Designing a minibinder against YtxJ

Target, the bacillithiol system redox-active protein YtxJ from the Bacteroidota/Chlorobiota group: MSNDRFRSLSSQADWADARSRSEEQPVLLYKHSSACPVSGNADTEMQQLAEEEDLPIYKLVVQESRALSDEIADTLGVRHETPQAIVLDQQESVFDASHFDVTAETIRAVLPSATMSAE

Starting binder, 94 residues: SEERLRRYKEAFERAERLAEKAKRGELTPEERREAKHLRGLGAAIAYVYAAESAEVLERAIRILEIFKKHVKISKRYLNRIIAALREKLREVRQ

Computed backbone of the complex, before any changes:
């Protein structure tokens, strides 16, 4: 049984779902590279965030979805990085972090409802 | 860690510089893209919460108000962040 709290981001349908849901609440697009050691730490951080916050997290594995990753970068005007977290609100990128800044702390800081007392 | 906190403080100081340049219409194209995507804002705000200083909180609110006025960003989203910072400021001032 999977304890993975991530939604898949690997198809046009997934991308459309993320954009549509971003009109109801902020969502997080999380780009993961299985070839990057820093991504392992980011995975742990994003799973913690998903369990603690009412925040849909869509995980894209670059090795599996390179064309979609490029399309997202072009559409949002956000340079591709891995690991990378992009907060989407109303179909726009309102925040992004990459590499060592992909942490629950930095994402929680920009989630208004995470005001949920950040601590 | 001390290293993480130092990086967050640098992010805050950079956000401050970008806000001042934005206010004066002096952002370069690269700086405009950085501000539009709020690069580093999460780290900057993480620093603000860690500092627990009324003065730092006031500066952070001012920075975000400047971004809201001078950079094409979701105003609704920034308003929520600003509201949270104002509440924290009240707590710190108790």

The target site has a nonpolar center formed by strand residues Val94 and Phe95, helix residues Ala109 and Val110, and the loop residue Pro112. Around it lie the acidic Asp89, Asp96 and Glu105. The binder meets this surface mainly with helices 1, 3 and 5.

All structures and outcomes here are computed, and none has been confirmed by experiment. Each design adds binder substitutions to the best design so far and is compared with it. Residues belong to the binder unless marked as the target's.

1. Tyr8 hydrogen-bonds to target Glu105, Arg39 forms a salt bridge with target Asp96, and Arg80 rests on target Pro112. Does the binder lose or gain affinity with Tyr8 to Phe, Arg39 to Pro and Arg80 to Lys? Prediction: It loses affinity, and no reliable bound arrangement emerges. Removing the tyrosine hydroxyl and the charge at position 39 may cost polar contacts.

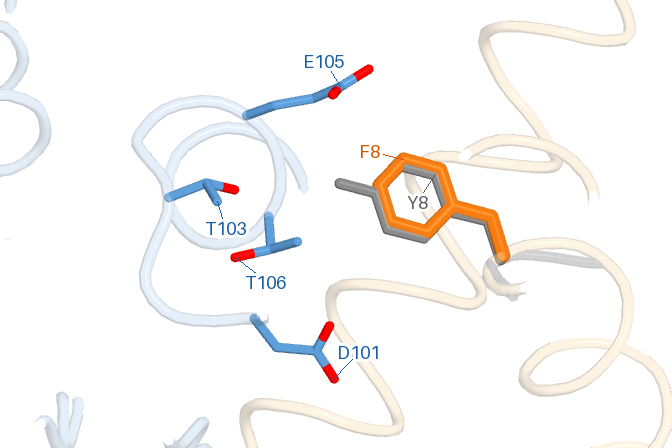
Tyr8 to Phe, overlaid on the earlier pose near target Glu105 and Thr106, with the old side chain gray, the new one orange and target residues blue. Here and below, any dashes link polar atoms that lie close in one sampled model; the description keeps to bonds found in a majority of the models.

2. In helix 5, Tyr77 touches target Val94, Val110 and Pro112, Ile81 touches target Val110, and Ala84 has no steady partner. Do Tyr77 to Leu, Ile81 to Leu and Ala84 to Val weaken or strengthen the association? Prediction: They weaken it greatly, leaving the binder's placement uncertain. All the replacements are nonpolar, so shape probably matters as well as hydrophobicity.

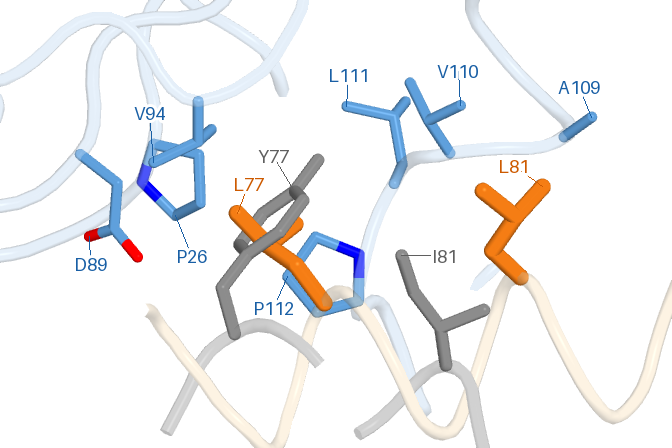
Tyr77 to Leu and Ile81 to Leu, with target Val94, Val110 and Pro112.

3. Gly42 in helix 3 grazes target Phe95, Thr106, Ala109 and Val110, while Tyr77 lies on the nonpolar center. Do Gly42 to Leu and Tyr77 to Leu compromise binding? Prediction: Yes, severely. No dependable complex results. Leucine may be too large at position 42 and a poor substitute for a ring at 77.

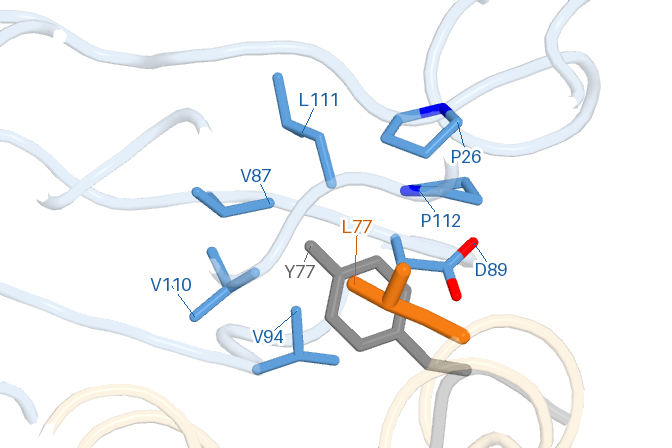
Tyr77 to Leu, with target Val94, Val110 and Pro112.

4. Loop residue Ile73 has no steady partner, Tyr77 hydrogen-bonds to the backbone of target Val110, and Arg80 touches target Pro112. Do Ile73 to Val, Tyr77 to Phe and Arg80 to Val help or hurt? Prediction: They help greatly and are carried forward. Phe77 nestles against target Val94, Phe95 and Val110, Val80 meets target Pro112, and Ser74 now touches target Val94. Val73 remains unengaged. The ring may settle better without its hydroxyl, though no substitution can be credited alone.

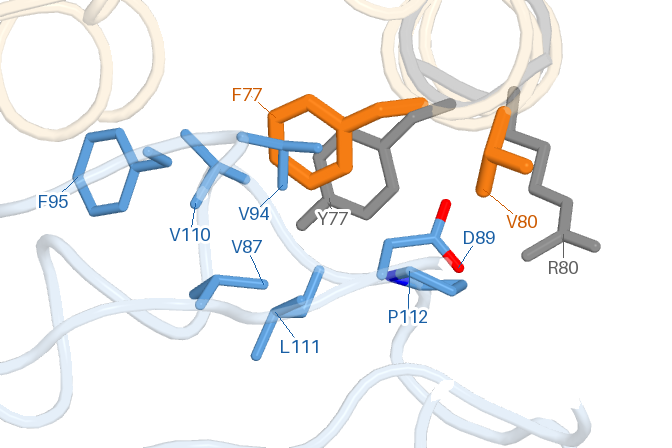
Tyr77 to Phe and Arg80 to Val, with target Val94, Phe95, Val110 and Pro112.

5. Loop residue Leu38 brushes target Val94 and Phe95, and Gly42 skims the same nonpolar patch. With Leu38 to Tyr and Gly42 to Tyr, is binding tightened or loosened? Prediction: Much loosened, by the look of it, with no clear docking position. The large rings probably crowd a place where the proteins already approach closely.

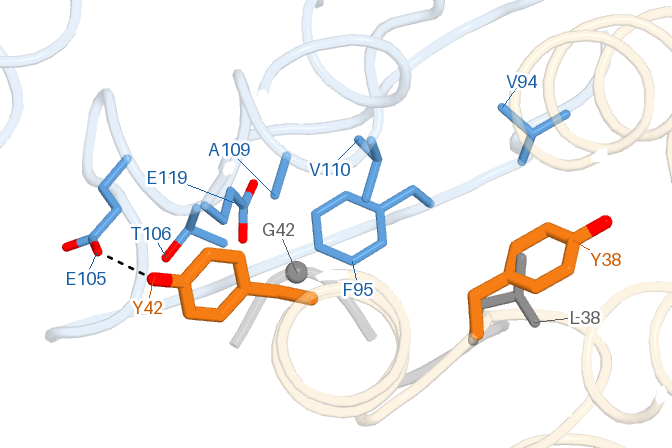
Gly42 to Tyr and Leu38 to Tyr, with target Val94, Phe95 and Thr106.

6. In helix 3, Ala43 just reaches target Thr106 and Ala46 sits against target Glu105. Is affinity lost or gained with Ala43 to Gly and Ala46 to Gln? Prediction: Much is lost, and the binder cannot be placed reliably. Glycine may destabilize the helix, and glutamine may not fit where alanine does.

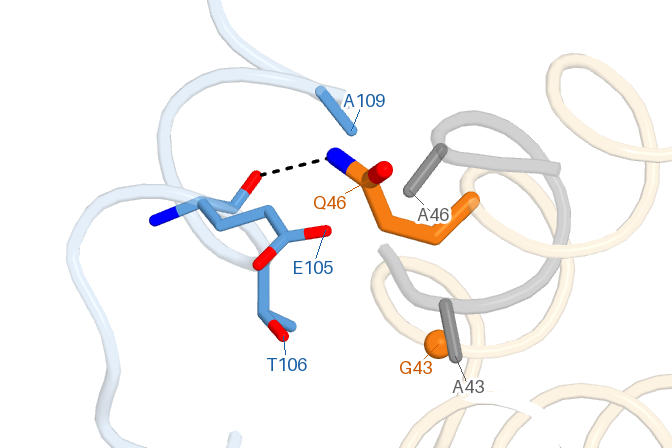
Ala46 to Gln and Ala43 to Gly, with target Glu105, Thr106 and Ala109.

7. Arg39 now lies near the like-charged target Arg79, Val80 touches target Pro112, and Ile81 touches target Val110. Do Arg39 to Pro, Val80 to Arg and Ile81 to Ser weaken or strengthen the association? Prediction: They weaken it sharply, leaving the new contacts unresolved. Serine probably gives up nonpolar packing, and proline may distort the loop.

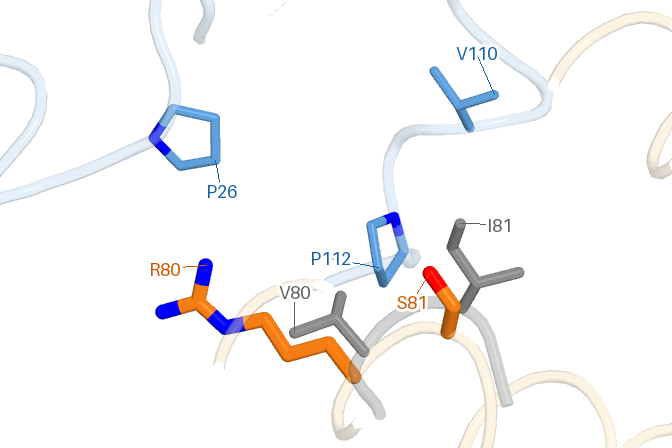
Val80 to Arg and Ile81 to Ser, with target Pro26, Val110 and Pro112.

8. Gly42 and Ala43 lightly touch target Thr106, and Arg76 pairs with target Asp89. Do Gly42 to Tyr, Ala43 to Leu and Arg76 to Glu compromise binding? Prediction: Yes, badly. No convincing complex appears. Likely causes are added bulk on helix 3 and repulsion between Glu76 and target Asp89.

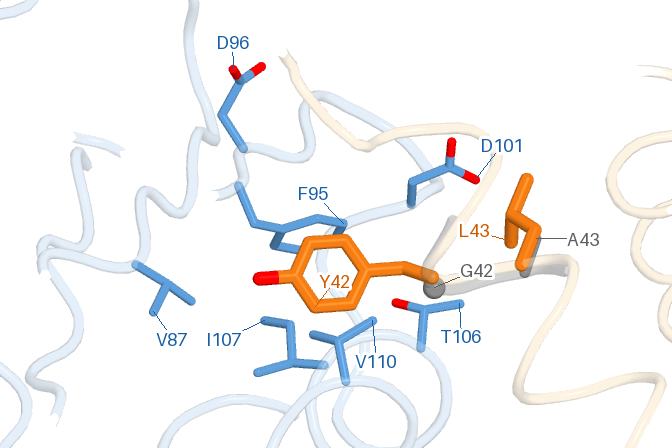
Gly42 to Tyr and Ala43 to Leu, overlaid on the earlier pose near target Phe95, Thr106 and Val110.

9. His37 in helix 2 hydrogen-bonds to the backbone of target Gly77, while Leu41 and Phe77 both contact target Phe95 and Val110. Do His37 to Phe, Leu41 to Ile and Phe77 to Gln help or hurt? Prediction: They hurt greatly, and the binding geometry becomes uncertain. A polar amide probably suits the nonpolar center poorly, and the Phe37 side chain cannot hydrogen-bond as histidine does.

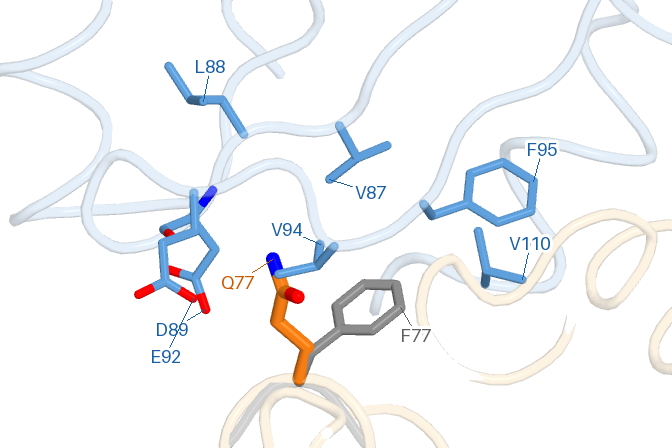
Phe77 to Gln, overlaid on the earlier pose near target Val94, Phe95 and Val110.

10. Leu38 grazes target Val94 and Phe95, Ala43 grazes target Thr106, and Phe77 covers the nonpolar center. With Leu38 to Ile, Ala43 to Tyr and Phe77 to Asn, is binding tightened or loosened? Prediction: Apparently much loosened, with no trustworthy placement. Asparagine likely cannot replace the ring's packing, and tyrosine may crowd helix 3.

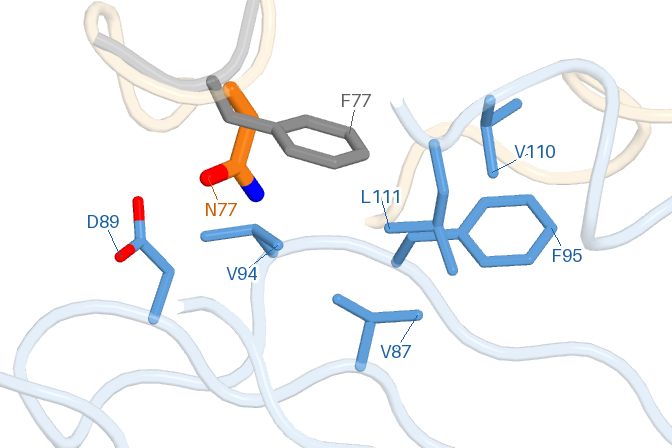
Phe77 to Asn, overlaid on the earlier pose near target Val94, Phe95 and Val110.

11. Val56 in helix 4 makes no lasting target contact, and Val80 rests on target Pro112. Does the binder lose or gain affinity with Val56 to Leu and Val80 to Arg? Prediction: It gains affinity, and both substitutions are kept. Leu56 stays off the interface, while Arg80 forms a salt bridge with target Asp89. Arg4 adds a salt bridge to target Glu45 and Tyr8 a hydrogen bond to target Thr103, although His37 lets go of target Gly77 and Leu41 of target Val110. Better charge pairing may explain the gain, which suggests that design 7 suffers from its other substitutions.

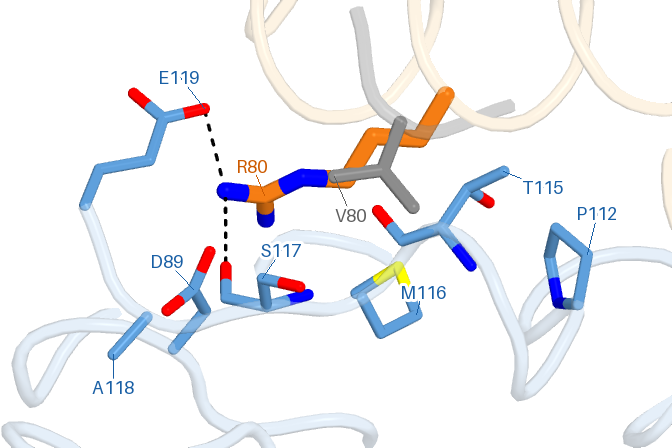
Val80 to Arg, with target Asp89, Pro112 and Thr115.

12. Arg80 pairs with target Asp89, and Ile81 lies against target Val110. Do Arg80 to Asn and Ile81 to Tyr weaken or strengthen the association? Prediction: They weaken it greatly, and no bound position is well defined. Neutral asparagine cannot keep the salt bridge, and tyrosine may overfill the space at 81.

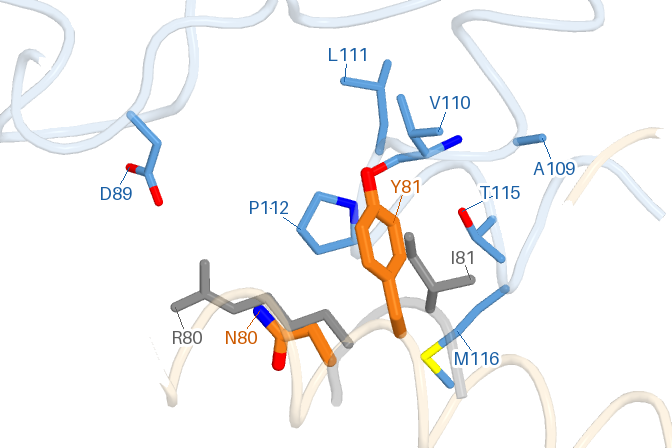
Arg80 to Asn and Ile81 to Tyr, with target Asp89, Val110 and Pro112.

13. Gly42 skims the nonpolar center, Phe77 presses on it, and Arg76 pairs with target Asp89. Do Gly42 to Tyr, Arg76 to Lys and Phe77 to Tyr compromise binding? Prediction: Yes, severely, with no reliable complex to inspect. Crowding at 42 and the restored hydroxyl at 77 are both plausible causes, and lysine may pair less well than arginine.

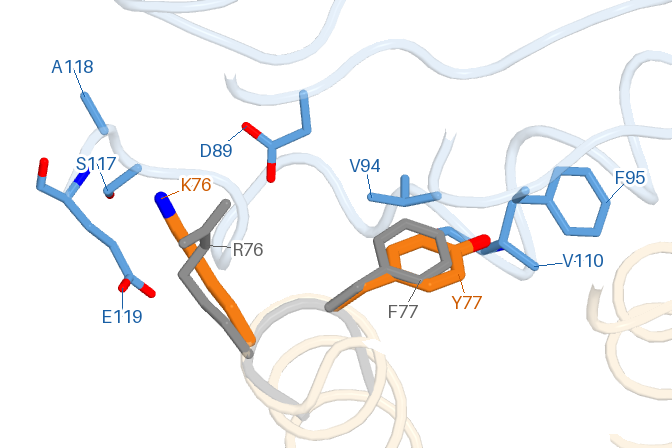
Phe77 to Tyr and Arg76 to Lys, overlaid on the earlier pose near target Asp89, Val94 and Val110.

14. Arg4 in helix 1 forms salt bridges with target Glu45 and Glu105, and Ile81 touches target Val110. Do Arg4 to Ala and Ile81 to Ala help or hurt? Prediction: They hurt greatly, leaving the docking in doubt. Shortening these side chains probably removes support at separate parts of the interface.

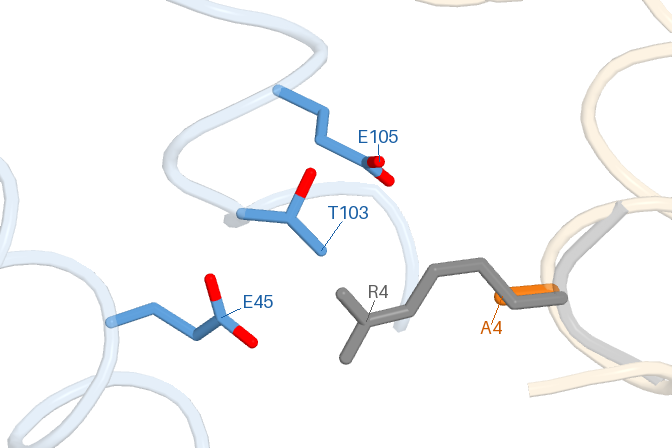
Arg4 to Ala, overlaid on the earlier pose near target Glu45, Thr103 and Glu105.

15. Arg4 pairs with target Glu45 and Glu105, Arg7 leans on target Phe100, and Arg76 pairs with target Asp89. With Arg4 to Met, Arg7 to Met and Arg76 to Pro, is binding tightened or loosened? Prediction: Much loosened, it seems, with no credible placement. Methionine offers length without charge, and proline may disturb helix 5 as well as removing a salt bridge.

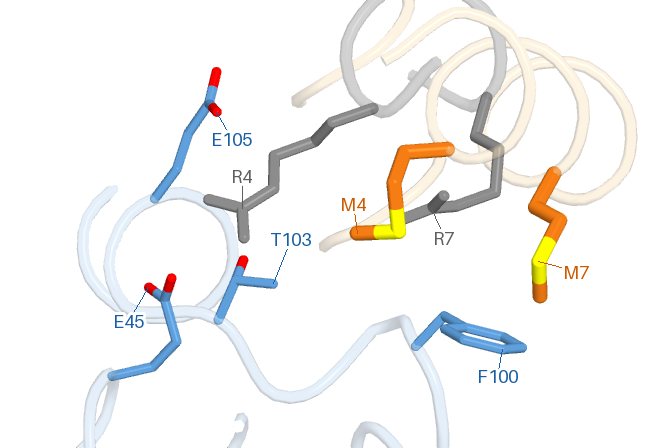
Arg4 to Met and Arg7 to Met, with target Glu45, Phe100 and Glu105.

16. Arg4 again starts beside target Glu45 and Glu105, and Arg7 on target Phe100. Is affinity lost or gained with Arg4 to Glu and Arg7 to Val? Prediction: Much is lost, and the new contacts are unclear. Glu4 probably repels the target's glutamates, while valine may not reach the ring.

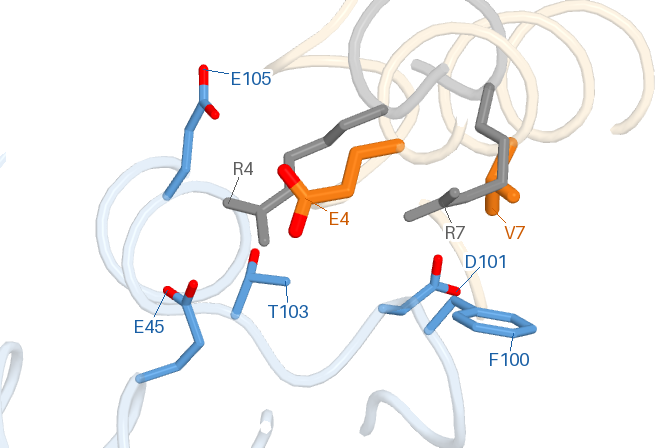
Arg4 to Glu and Arg7 to Val, with target Glu45, Phe100 and Glu105.

17. Arg4 bridges those target glutamates, and Tyr8 hydrogen-bonds to target Thr103 and Glu105. Do Arg4 to Ser and Tyr8 to Ile weaken or strengthen the association? Prediction: They weaken it greatly. Neither new residue holds a target contact, and Arg7 leaves target Phe100. His37 gains a hydrogen bond to target Asp96 and Leu38 settles on target Phe95, but these apparently cannot replace the grip of helix 1.

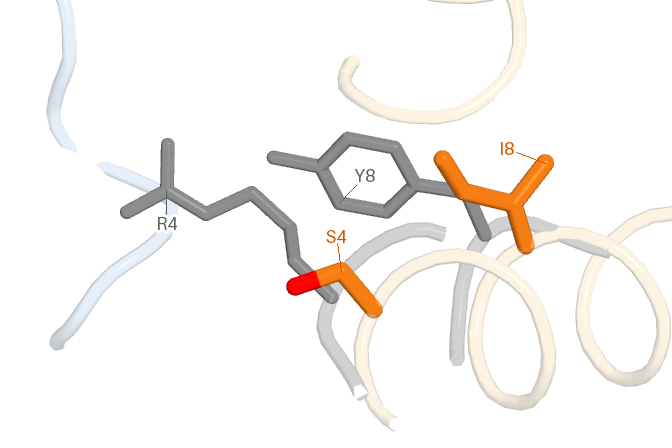
Tyr8 to Ile and Arg4 to Ser, with the old binder overlaid on the new pose and no target residue near enough to draw.

18. Lys9 and Leu18 lie in helix 1 without steady target contacts. Do Lys9 to Arg and Leu18 to Ile compromise binding? Prediction: No, they improve it and are carried forward. Neither new residue engages the target, though Arg39 gains a hydrogen bond to target Ser98. Contacts at the substituted positions do not explain the gain, which may be indirect.

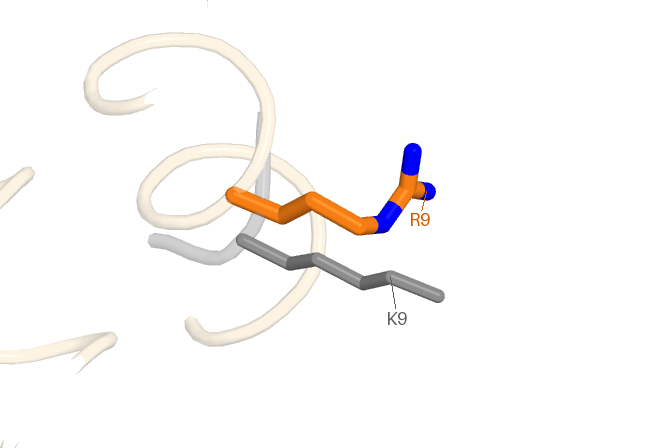
Lys9 to Arg, with no target residue near enough to draw.

19. Arg4 pairs with target Glu45 and Glu105, Phe77 contacts target Val87, Val94, Phe95, Val110 and Leu111, and Arg80 now rests on target Thr115. Do Arg4 to His, Phe77 to Asn and Arg80 to Tyr help or hurt? Prediction: They hurt greatly, and no dependable arrangement remains. The shorter, mostly neutral histidine likely loses the salt bridges, while asparagine gives up the ring's broad packing.

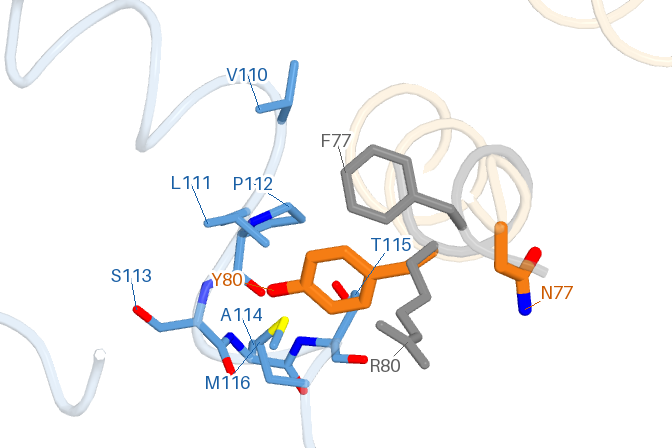
Phe77 to Asn and Arg80 to Tyr, overlaid on the earlier pose near target Val110, Leu111 and Thr115.

The best overall is design 18, with a confidently modelled interface and much stronger predicted binding than the start. It carries Lys9 to Arg, Leu18 to Ile, Val56 to Leu, Ile73 to Val and Tyr77 to Phe, with position 80 back at arginine.

Final binder: SEERLRRYREAFERAERIAEKAKRGELTPEERREAKHLRGLGAAIAYVYAAESAELLERAIRILEIFKKHVKVSKRFLNRIIAALREKLREVRQ

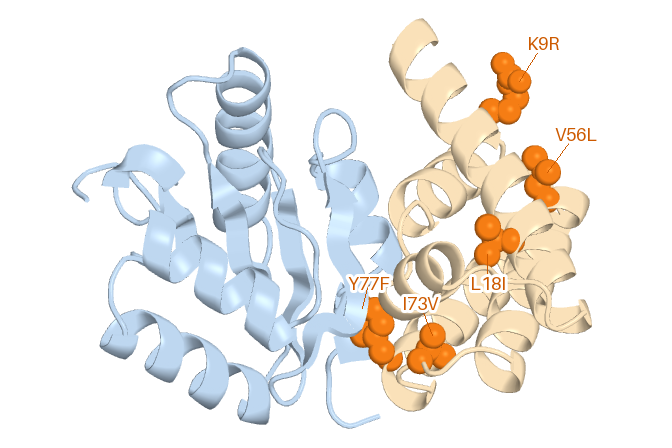
The final complex, with the target pale blue, the binder pale orange and side chains that differ from the start as orange spheres.

What does this target want from a binder? Because substitutions always come in groups here, preferences at single positions are inferences. At the nonpolar center, the predictions favor phenylalanine at 77, supported by Ile81 on target Val110 and Ile45 on target Ala109. Around the acidic rim they favor arginines: Arg4 for target Glu45 and Glu105, Arg39 for target Glu81 and Asp96, and Arg76 for target Asp89. Helix 1 also appears to benefit from Tyr8 hydrogen-bonding to target Thr103 and Glu105, and from Arg7 lying on target Phe100. Position 80 seems more tolerant, since valine and arginine each appear in an improved design.

The predictions also favor keeping the face of helix 3 small, with Gly42, Ala43 and Ala46. They disfavor bulk on that face, leucine or polar amides at 77, reshaping Ile81, proline at 39 or 76, and removing or reversing the positive charges that meet the acidic rim.